# Shaping a nanobody against a bacterial FeoA-like protein

The target was a bacterial FeoA-like domain-containing protein, from a family associated with ferrous iron transport. Its site combined a leucine-rich helix, an exposed strand edge and the neighbouring loops.

Target sequence: MASLSQLQVGQSARVDAIAGDTTLGQRLMALGLLPGTQLSVIRVAPLGDPITIETHGGQLSLRRADAQHVTVTVDPAQ

Starting nanobody (VHH, 123 residues): QVQLVESGGGLVQAGGSLRLSCAASGAISGFYSMTWFRQAPGKEREFVAAVFIRTGATTYLPSVKGRFTISRDNAKNTVYLQMSSLKPEDTAVYYCGGVDASRGITVDSYWYWGQGTQVTVSS

Predicted starting complex, target first:
């Protein structure tokens, strides 16, 4: 089990849980980050933050500070 | 500024159906997502369903999957929630929300919220 904030470009994962206050959780779910959602990291900005992920709902950029509240199971490399 | 107005709530017997509407005062094609939340008395607001406008993808709360269907009509700037096989636990105020996609999508993107519509499911 890992935090979304720890993923590297090219990794994909499934969302397990969203920690944090209710407001952040509601925003993340409305952006497509729900338990069971598949995602991939497609870009990291030159300064290392924000990260850009892709879900079936589209692309979104997250600061690592917000992404740290999303717990994921990282997909095997093969 | 876009305004969202919910309608279609009411009193219904368990097993019945309702269709909720969320009418936007402006084009919904500019939204990233449109979402239904609900809040029952004494509980926190919970996610129910979302439609992602560009991809057409939909997502549901597991307890309503198979019973509720979210859809949209871009020409009418309206999102619908078709609710079937209603249970007393579905009783809540249902809120529509929308996330603006006019600038890159982040957790800080502007959110629009409706005033809510009451759904009451009697046993």
């Amino acid at each position: 089990m890992a935090s979304l904030s720890q993923l590297q470009v090219g990794q994909s994962a499934r969302v397990d849980a969203i920690a944090g206050d209710t407001t952040l959780g509601q925003r993340l779910m409305a952006l497509g980050l729900l338990p069971g959602t598949q995602l991939s990291v497609i870009r990291v900005a030159p300064l290392g933050d924000p990260i850009t992920i892709e879900t079936h709902g589209g692309q979104l950029s997250l600061r690592r500070a917000d992404a740290q509240h999303v717990t994921v199971t990282v997909d095997p490399a093969q | 500024q876009v305004q969202l107005v919910e309608s279609g709530g009411g009193l219904v017997q368990a097993g019945g159906s309702l269709r909720l509407s969320c009418a936007a005062s402006g084009a919904i094609s500019g939204f990233y997502s449109m979402t239904w939340f609900r809040q029952a008395p004494g509980k926190e607001r919970e996610f129910v369903a979302a439609v992602f406008i560009r991809t057409g993808a939909t997502t549901y709360l597991p307890s309503v999957k198979g019973r509720f269907t979210i859809s949209r009509d871009n020409a009418k700037n309206t999102v619908y929630l078709q609710m079937s096989s209603l249970k007393p636990e579905d009783t809540a105020v249902y809120y529509c929300g929308g996330v603006d996609a006019s600038r890159g999508i982040t957790v800080d993107s502007y959110w629009y919220w409706g005033q809510g519509t009451q759904v009451t499911v009697s046993s």

All structures and binding outcomes here were computed, not measured. Numbering runs sequentially along each chain rather than by an antibody scheme, and residues are the binder's unless marked as the target's. Each step was made on the template, meaning the best design so far, and compared with it.

## The CDR loops around target L31

Step 1 was T106L, and my read of the prediction was a probable loss in affinity. In CDR3, T106 had only grazed target L31 and S61, and leucine found no stable partner. Y32 and F52 also lost packing against target G57, so the larger side chain may have disturbed how the other loops sat.

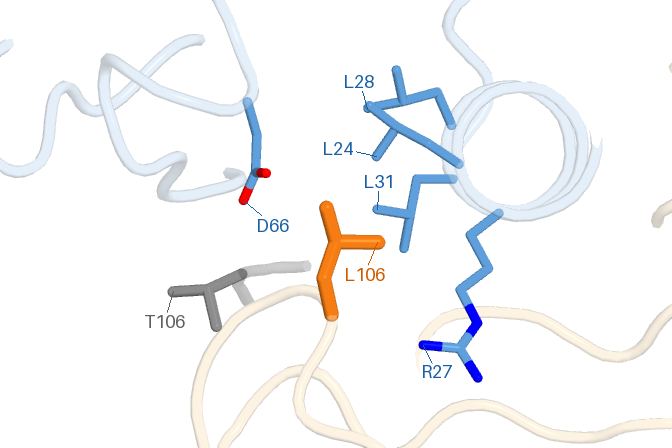
T106L near target R27, L28 and L31, with the old binder laid onto the new pose, the old side chain gray, the new one orange and target residues blue. Dashes in these pictures mark polar contacts in a single prediction; the text goes by what most predictions agree on, which may be fewer bonds.

With F52L in step 2, the binder was predicted to bind less strongly. The CDR2 phenylalanine had rested on target L31, G32 and G57, whereas the leucine variant could not be placed reliably. Glycines leave their backbone exposed, and a flat ring plausibly covered that surface better than a branched side chain.

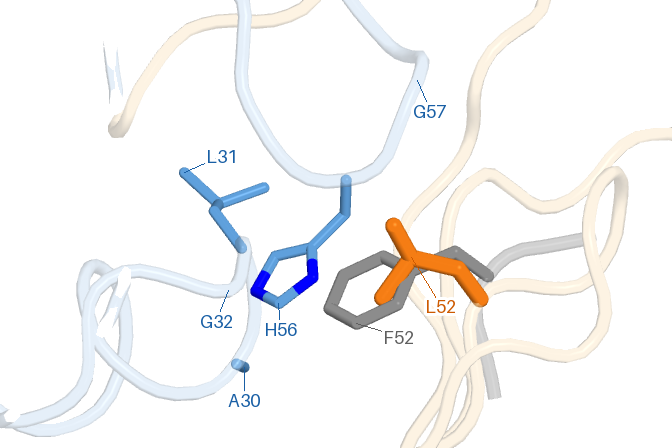
F52L beside target L31, G32 and G57.

In the model, step 3's S33Q and T106S appeared to leave the binder worse at binding. S33 in CDR1 had hydrogen-bonded to the backbone of target A30, a job for which glutamine may have been too long. With two substitutions and an uncertain pose, though, I couldn't assign the loss to either.

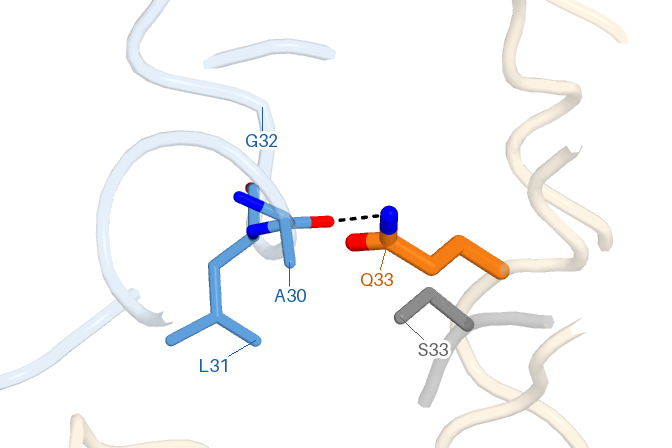
S33Q beside target A30, L31 and G32.

If I had to sum up the prediction for step 4, V107E, in a word, it'd be worse. The CDR3 valine had packed against target L28 and L31. Glutamate kept the backbone hydrogen bond to target R27 but lay against target L62, R63 and D66 instead. It bonded to the backbone of target R63, which apparently did not make up for leaving those helix leucines and approaching the negative charge of target D66.

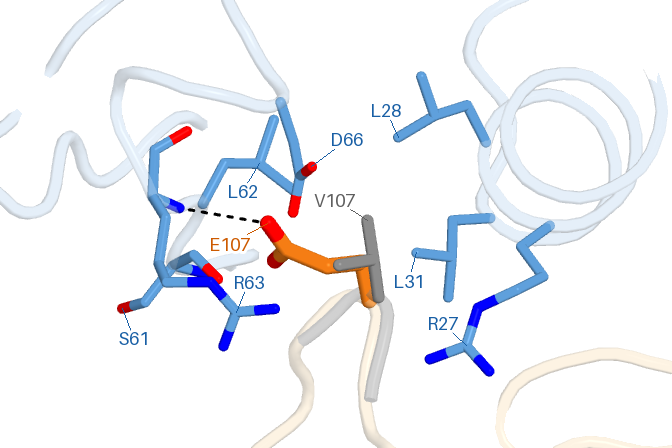
V107E among target L28, L31, R63 and D66.

The way I saw it, step 5's Y32S with F52N was a large predicted loss for binding. Y32 in CDR1 had hydrogen-bonded to the backbone of target L31 and covered target L31, G57 and G58, next to the patch under F52. No trustworthy pose emerged, but replacing both rings with small polar groups probably removed much of that cover.

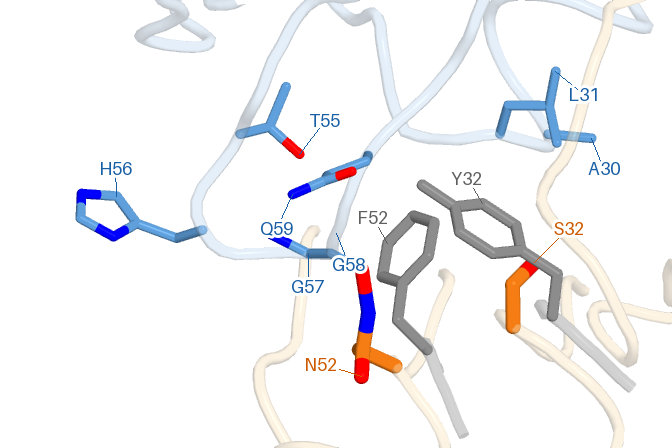
Y32S and F52N around target L31, G57 and G58.

## The helix face and its neighbouring loops

My read on step 6, W111F, was a probable gain in modelled affinity. Both CDR3 rings lay against target R27 and A30, so the position kept its partners. Elsewhere, T35 reached target A30, and V107 exchanged target L31 for target L24. The smaller ring may have let the binder settle differently against the helix. W111F entered the template.

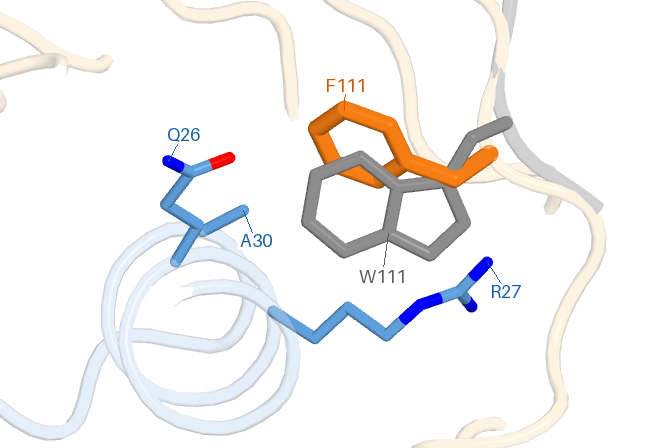
W111F against target Q26, R27 and A30.

Edited by F52Y in step 7, the binder was expected to bind about as strongly. Tyrosine added a hydrogen bond to the backbone of target M29 and touched target H56 in place of target L31, while V99 lost contact with target A30. It looked like an even trade between two aromatics, and the template kept F52.

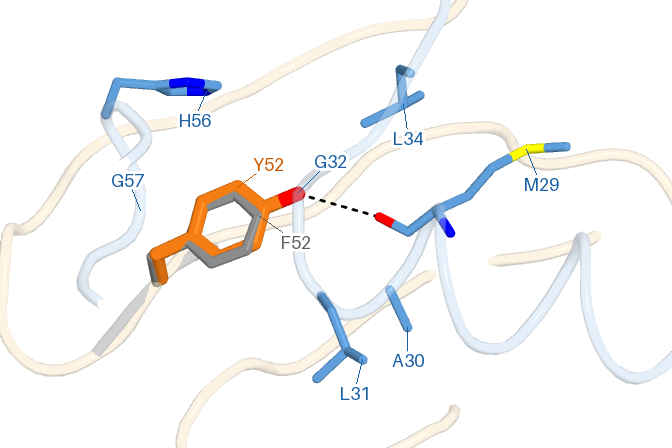
F52Y near target M29, G32, H56 and G57.

Step 8 combined I105V and V107L, which in the model appeared to leave the binder better at binding. In CDR3, V105 preserved isoleucine's packing on target L60 and its backbone pairing with target S61. L107 kept valine's contacts with target L24, L28 and D66 and added packing against target R27, L31 and L62, although F52 came off target L31. Fuller occupation of this largely hydrophobic pocket seemed the likely reason, but neither substitution was tested alone. Both were carried forward.

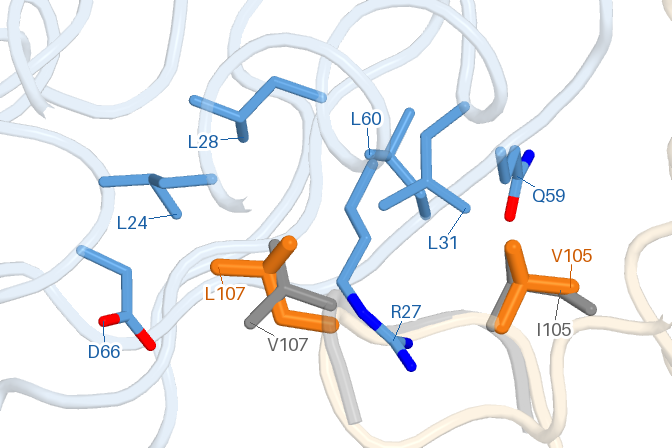
I105V and V107L with target L24, L28, L31 and L60.

## The glycine turn and the strand edge

Step 9 paired Y32I with V105E, and in two words the prediction was far worse. I32 touched target L60 but lacked tyrosine's hydrogen bond and its cover of target G57 and G58. E105 only brushed target R63, giving up valine's contacts with target L60 and S61. A new salt bridge from D108 to target R27 evidently did not compensate.

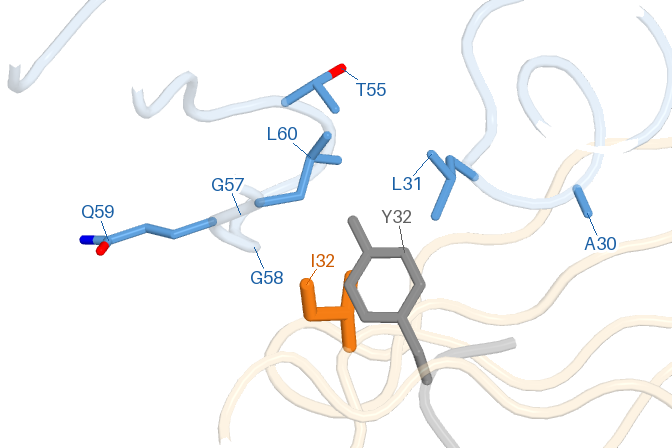
Y32I near target L31, G57, G58 and L60.

As I saw it, Y32I alone, in step 10, was a large loss for predicted binding. Isoleucine merely skimmed target A30, L31 and G57. Hydrogen bonds also disappeared from T55 to target H56 and from L107 and S109 to target R27. Replacing the tyrosine was therefore damaging even without a charge at position 105.

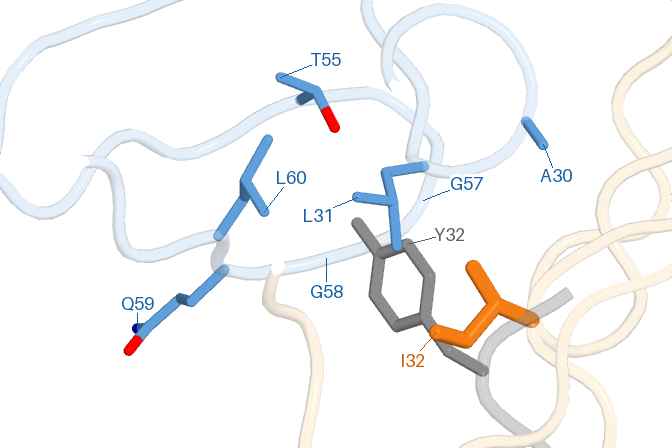
Y32I beside target A30, L31 and G57.

For step 11, Y32F with L107F, I read the prediction as a probable steep loss in affinity. F32 retained only its packing on target L31. F107 stayed against the helix and gained a backbone hydrogen bond with target S61, but lost leucine's contacts with target L31 and L62. Either ring could have contributed.

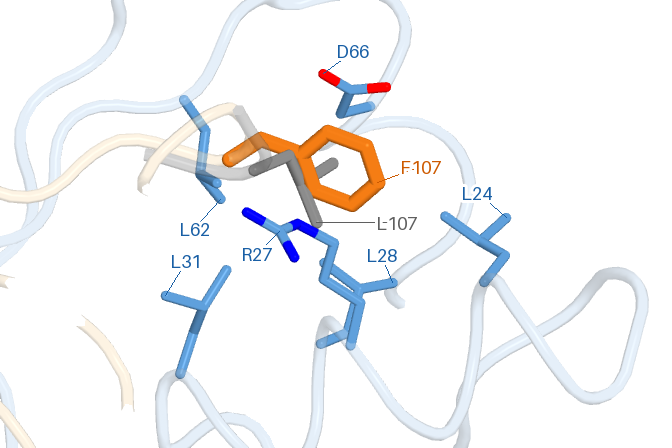
L107F among target L24, R27, L28 and L62.

With only Y32F, in step 12, the binder was predicted to bind much less strongly. The ring still lay on target L31 and G58, but the hydrogen bond to the backbone of target L31 was gone, and F52, A57 and L107 each lost some packing. Since only a hydroxyl had been removed, I inferred that it anchored the ring and helped position the surrounding loops.

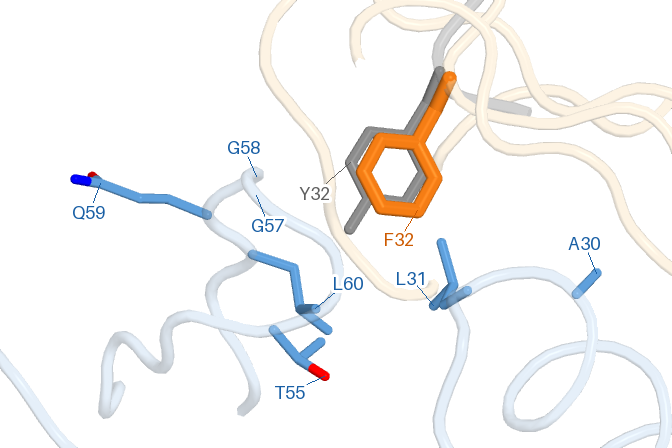
Y32F beside target L31, G57 and G58.

In the model, step 13's V105L appeared to leave the binder far worse at binding. Leucine kept the contacts with target L60 and S61 and reached target L31 and Q59 as well. Amid other rearrangements, however, Y32 and F52 both left target G57. Valine and isoleucine branch at the beta carbon and favor an extended backbone; leucine branches farther out and may have crowded its neighbours.

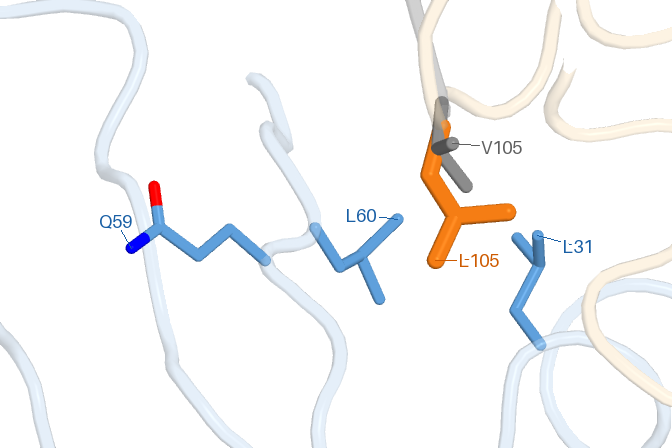
V105L against target L31, Q59 and L60.

My word for the computed outcome of step 14, T106S, would be better. Serine touched target S61 just as threonine had in this template. D108 regained a salt bridge with target R63, while L107 and S109 lost backbone hydrogen bonds to target R27. Dropping a methyl group may have let CDR3 adjust, though the contacts did not clearly explain the gain. T106S, previously seen only alongside S33Q, joined the template.

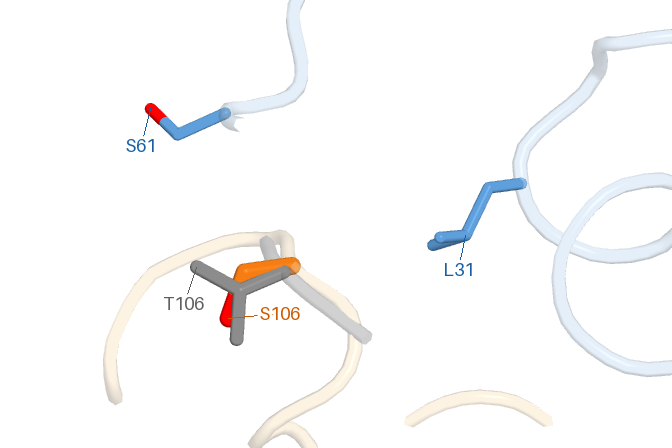
T106S near target L31 and S61.

To my eye, step 15's S33P with S106A was a heavy predicted loss for binding. Proline pressed against target L31 and G32 without serine's hydrogen bond to target A30, and neighbouring Y32 lost its own bond to target L31. A106 made only glancing contact with target L31, L60 and S61. I suspected the proline, which has neither a hydroxyl nor a backbone NH, but the pair left that unresolved.

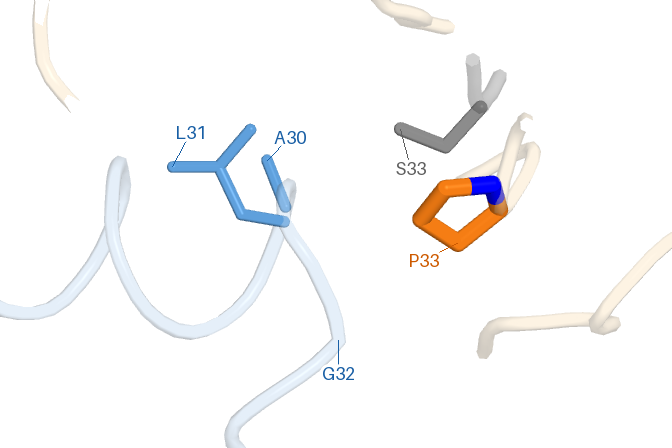
S33P beside target A30, L31 and G32.

My read on V105F, step 16, was probably a large drop in computed affinity. Phenylalanine lay against target P50 and S61, giving up both the packing on target L60 and the backbone pairing. Y32 also came away from target G57 and G58. The ring seemed too bulky for valine's place along the strand.

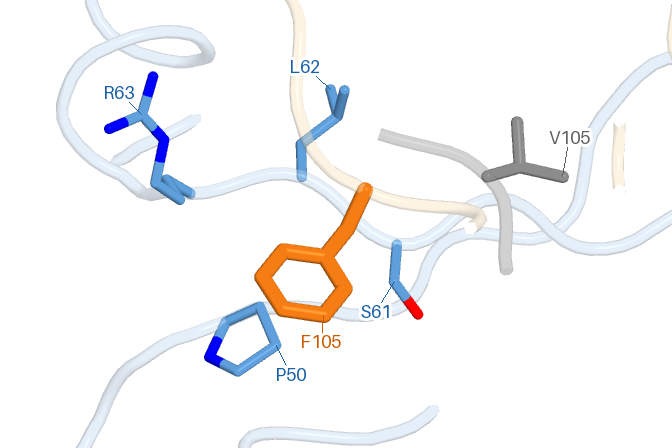
V105F near target P50, S61 and R63, with the old binder laid onto the new pose.

Given V105Q in step 17, the binder was expected to bind far less strongly. Glutamine retained both the packing on target L60 and the backbone bond with target S61, while Y32 lost target G58 and F52 gained target H56. Those small shifts did not explain so large a loss. A flexible polar side chain may have been costly against a leucine.

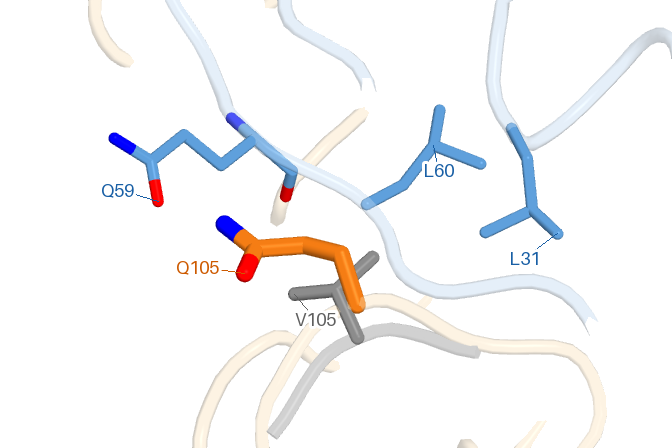
V105Q against target L31, Q59 and L60.

In the model, step 18's T55H appeared to leave the binder worse at binding. In CDR2, threonine had hydrogen-bonded to the backbone of target H56; histidine bonded to that of target G57 instead. Both packed on target G57, but Y32 and F52 now lost it, suggesting that the larger side chain displaced them from the turn.

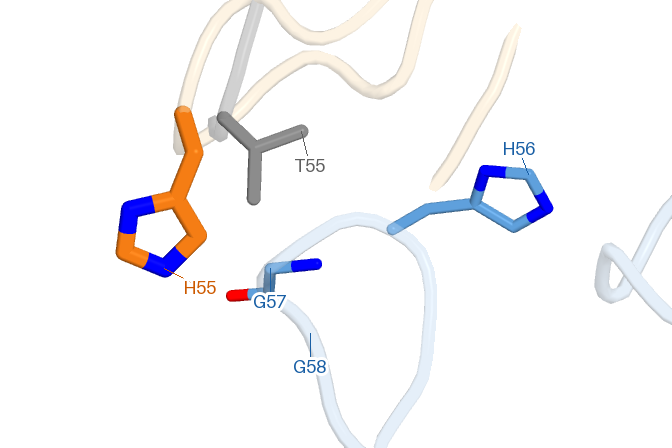
T55H beside target H56, G57 and G58.

## The whole interface

The best design carried I105V, T106S, V107L and W111F. It was predicted to bind far better than the start, with a confidently modelled interface.

Final sequence: QVQLVESGGGLVQAGGSLRLSCAASGAISGFYSMTWFRQAPGKEREFVAAVFIRTGATTYLPSVKGRFTISRDNAKNTVYLQMSSLKPEDTAVYYCGGVDASRGVSLDSYFYWGQGTQVTVSS

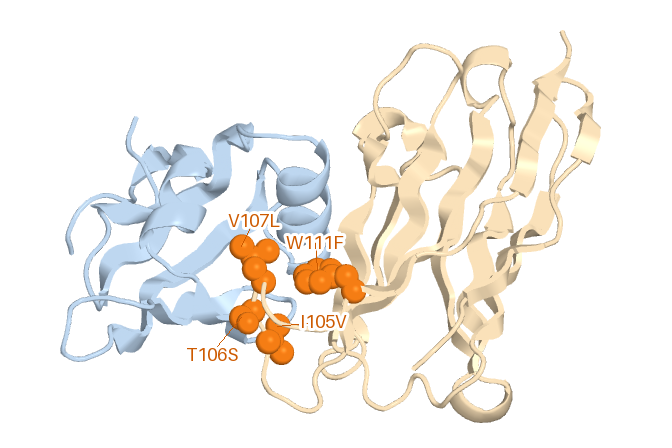
The final complex, with the target pale blue, the binder pale orange and side chains that differ from the start as orange spheres.

Around target L31 and the glycine turn, the predictions favored tyrosine at binder position 32, hydroxyl included, and an aromatic at 52, either phenylalanine or tyrosine. Small hydrogen-bonding residues at 33 and 55 met exposed target backbone. Along the strand, they favored a beta-branched hydrophobic residue at 105 and serine at 106, with D108 pairing with target R63. Against the helix, the best combination had leucine at 107 and phenylalanine at 111, supported by framework F37 and F47 on target M29.

The predictions argued against removing either the hydroxyl at 32 or the ring at 52, putting leucine, phenylalanine or glutamine at 105, enlarging 55 or 106, or placing an acid at 107 near target D66. Many of the poorer variants also loosened the hold of Y32 or F52 on target G57, even when the substitution lay in another loop, which made that turn worth checking after any change.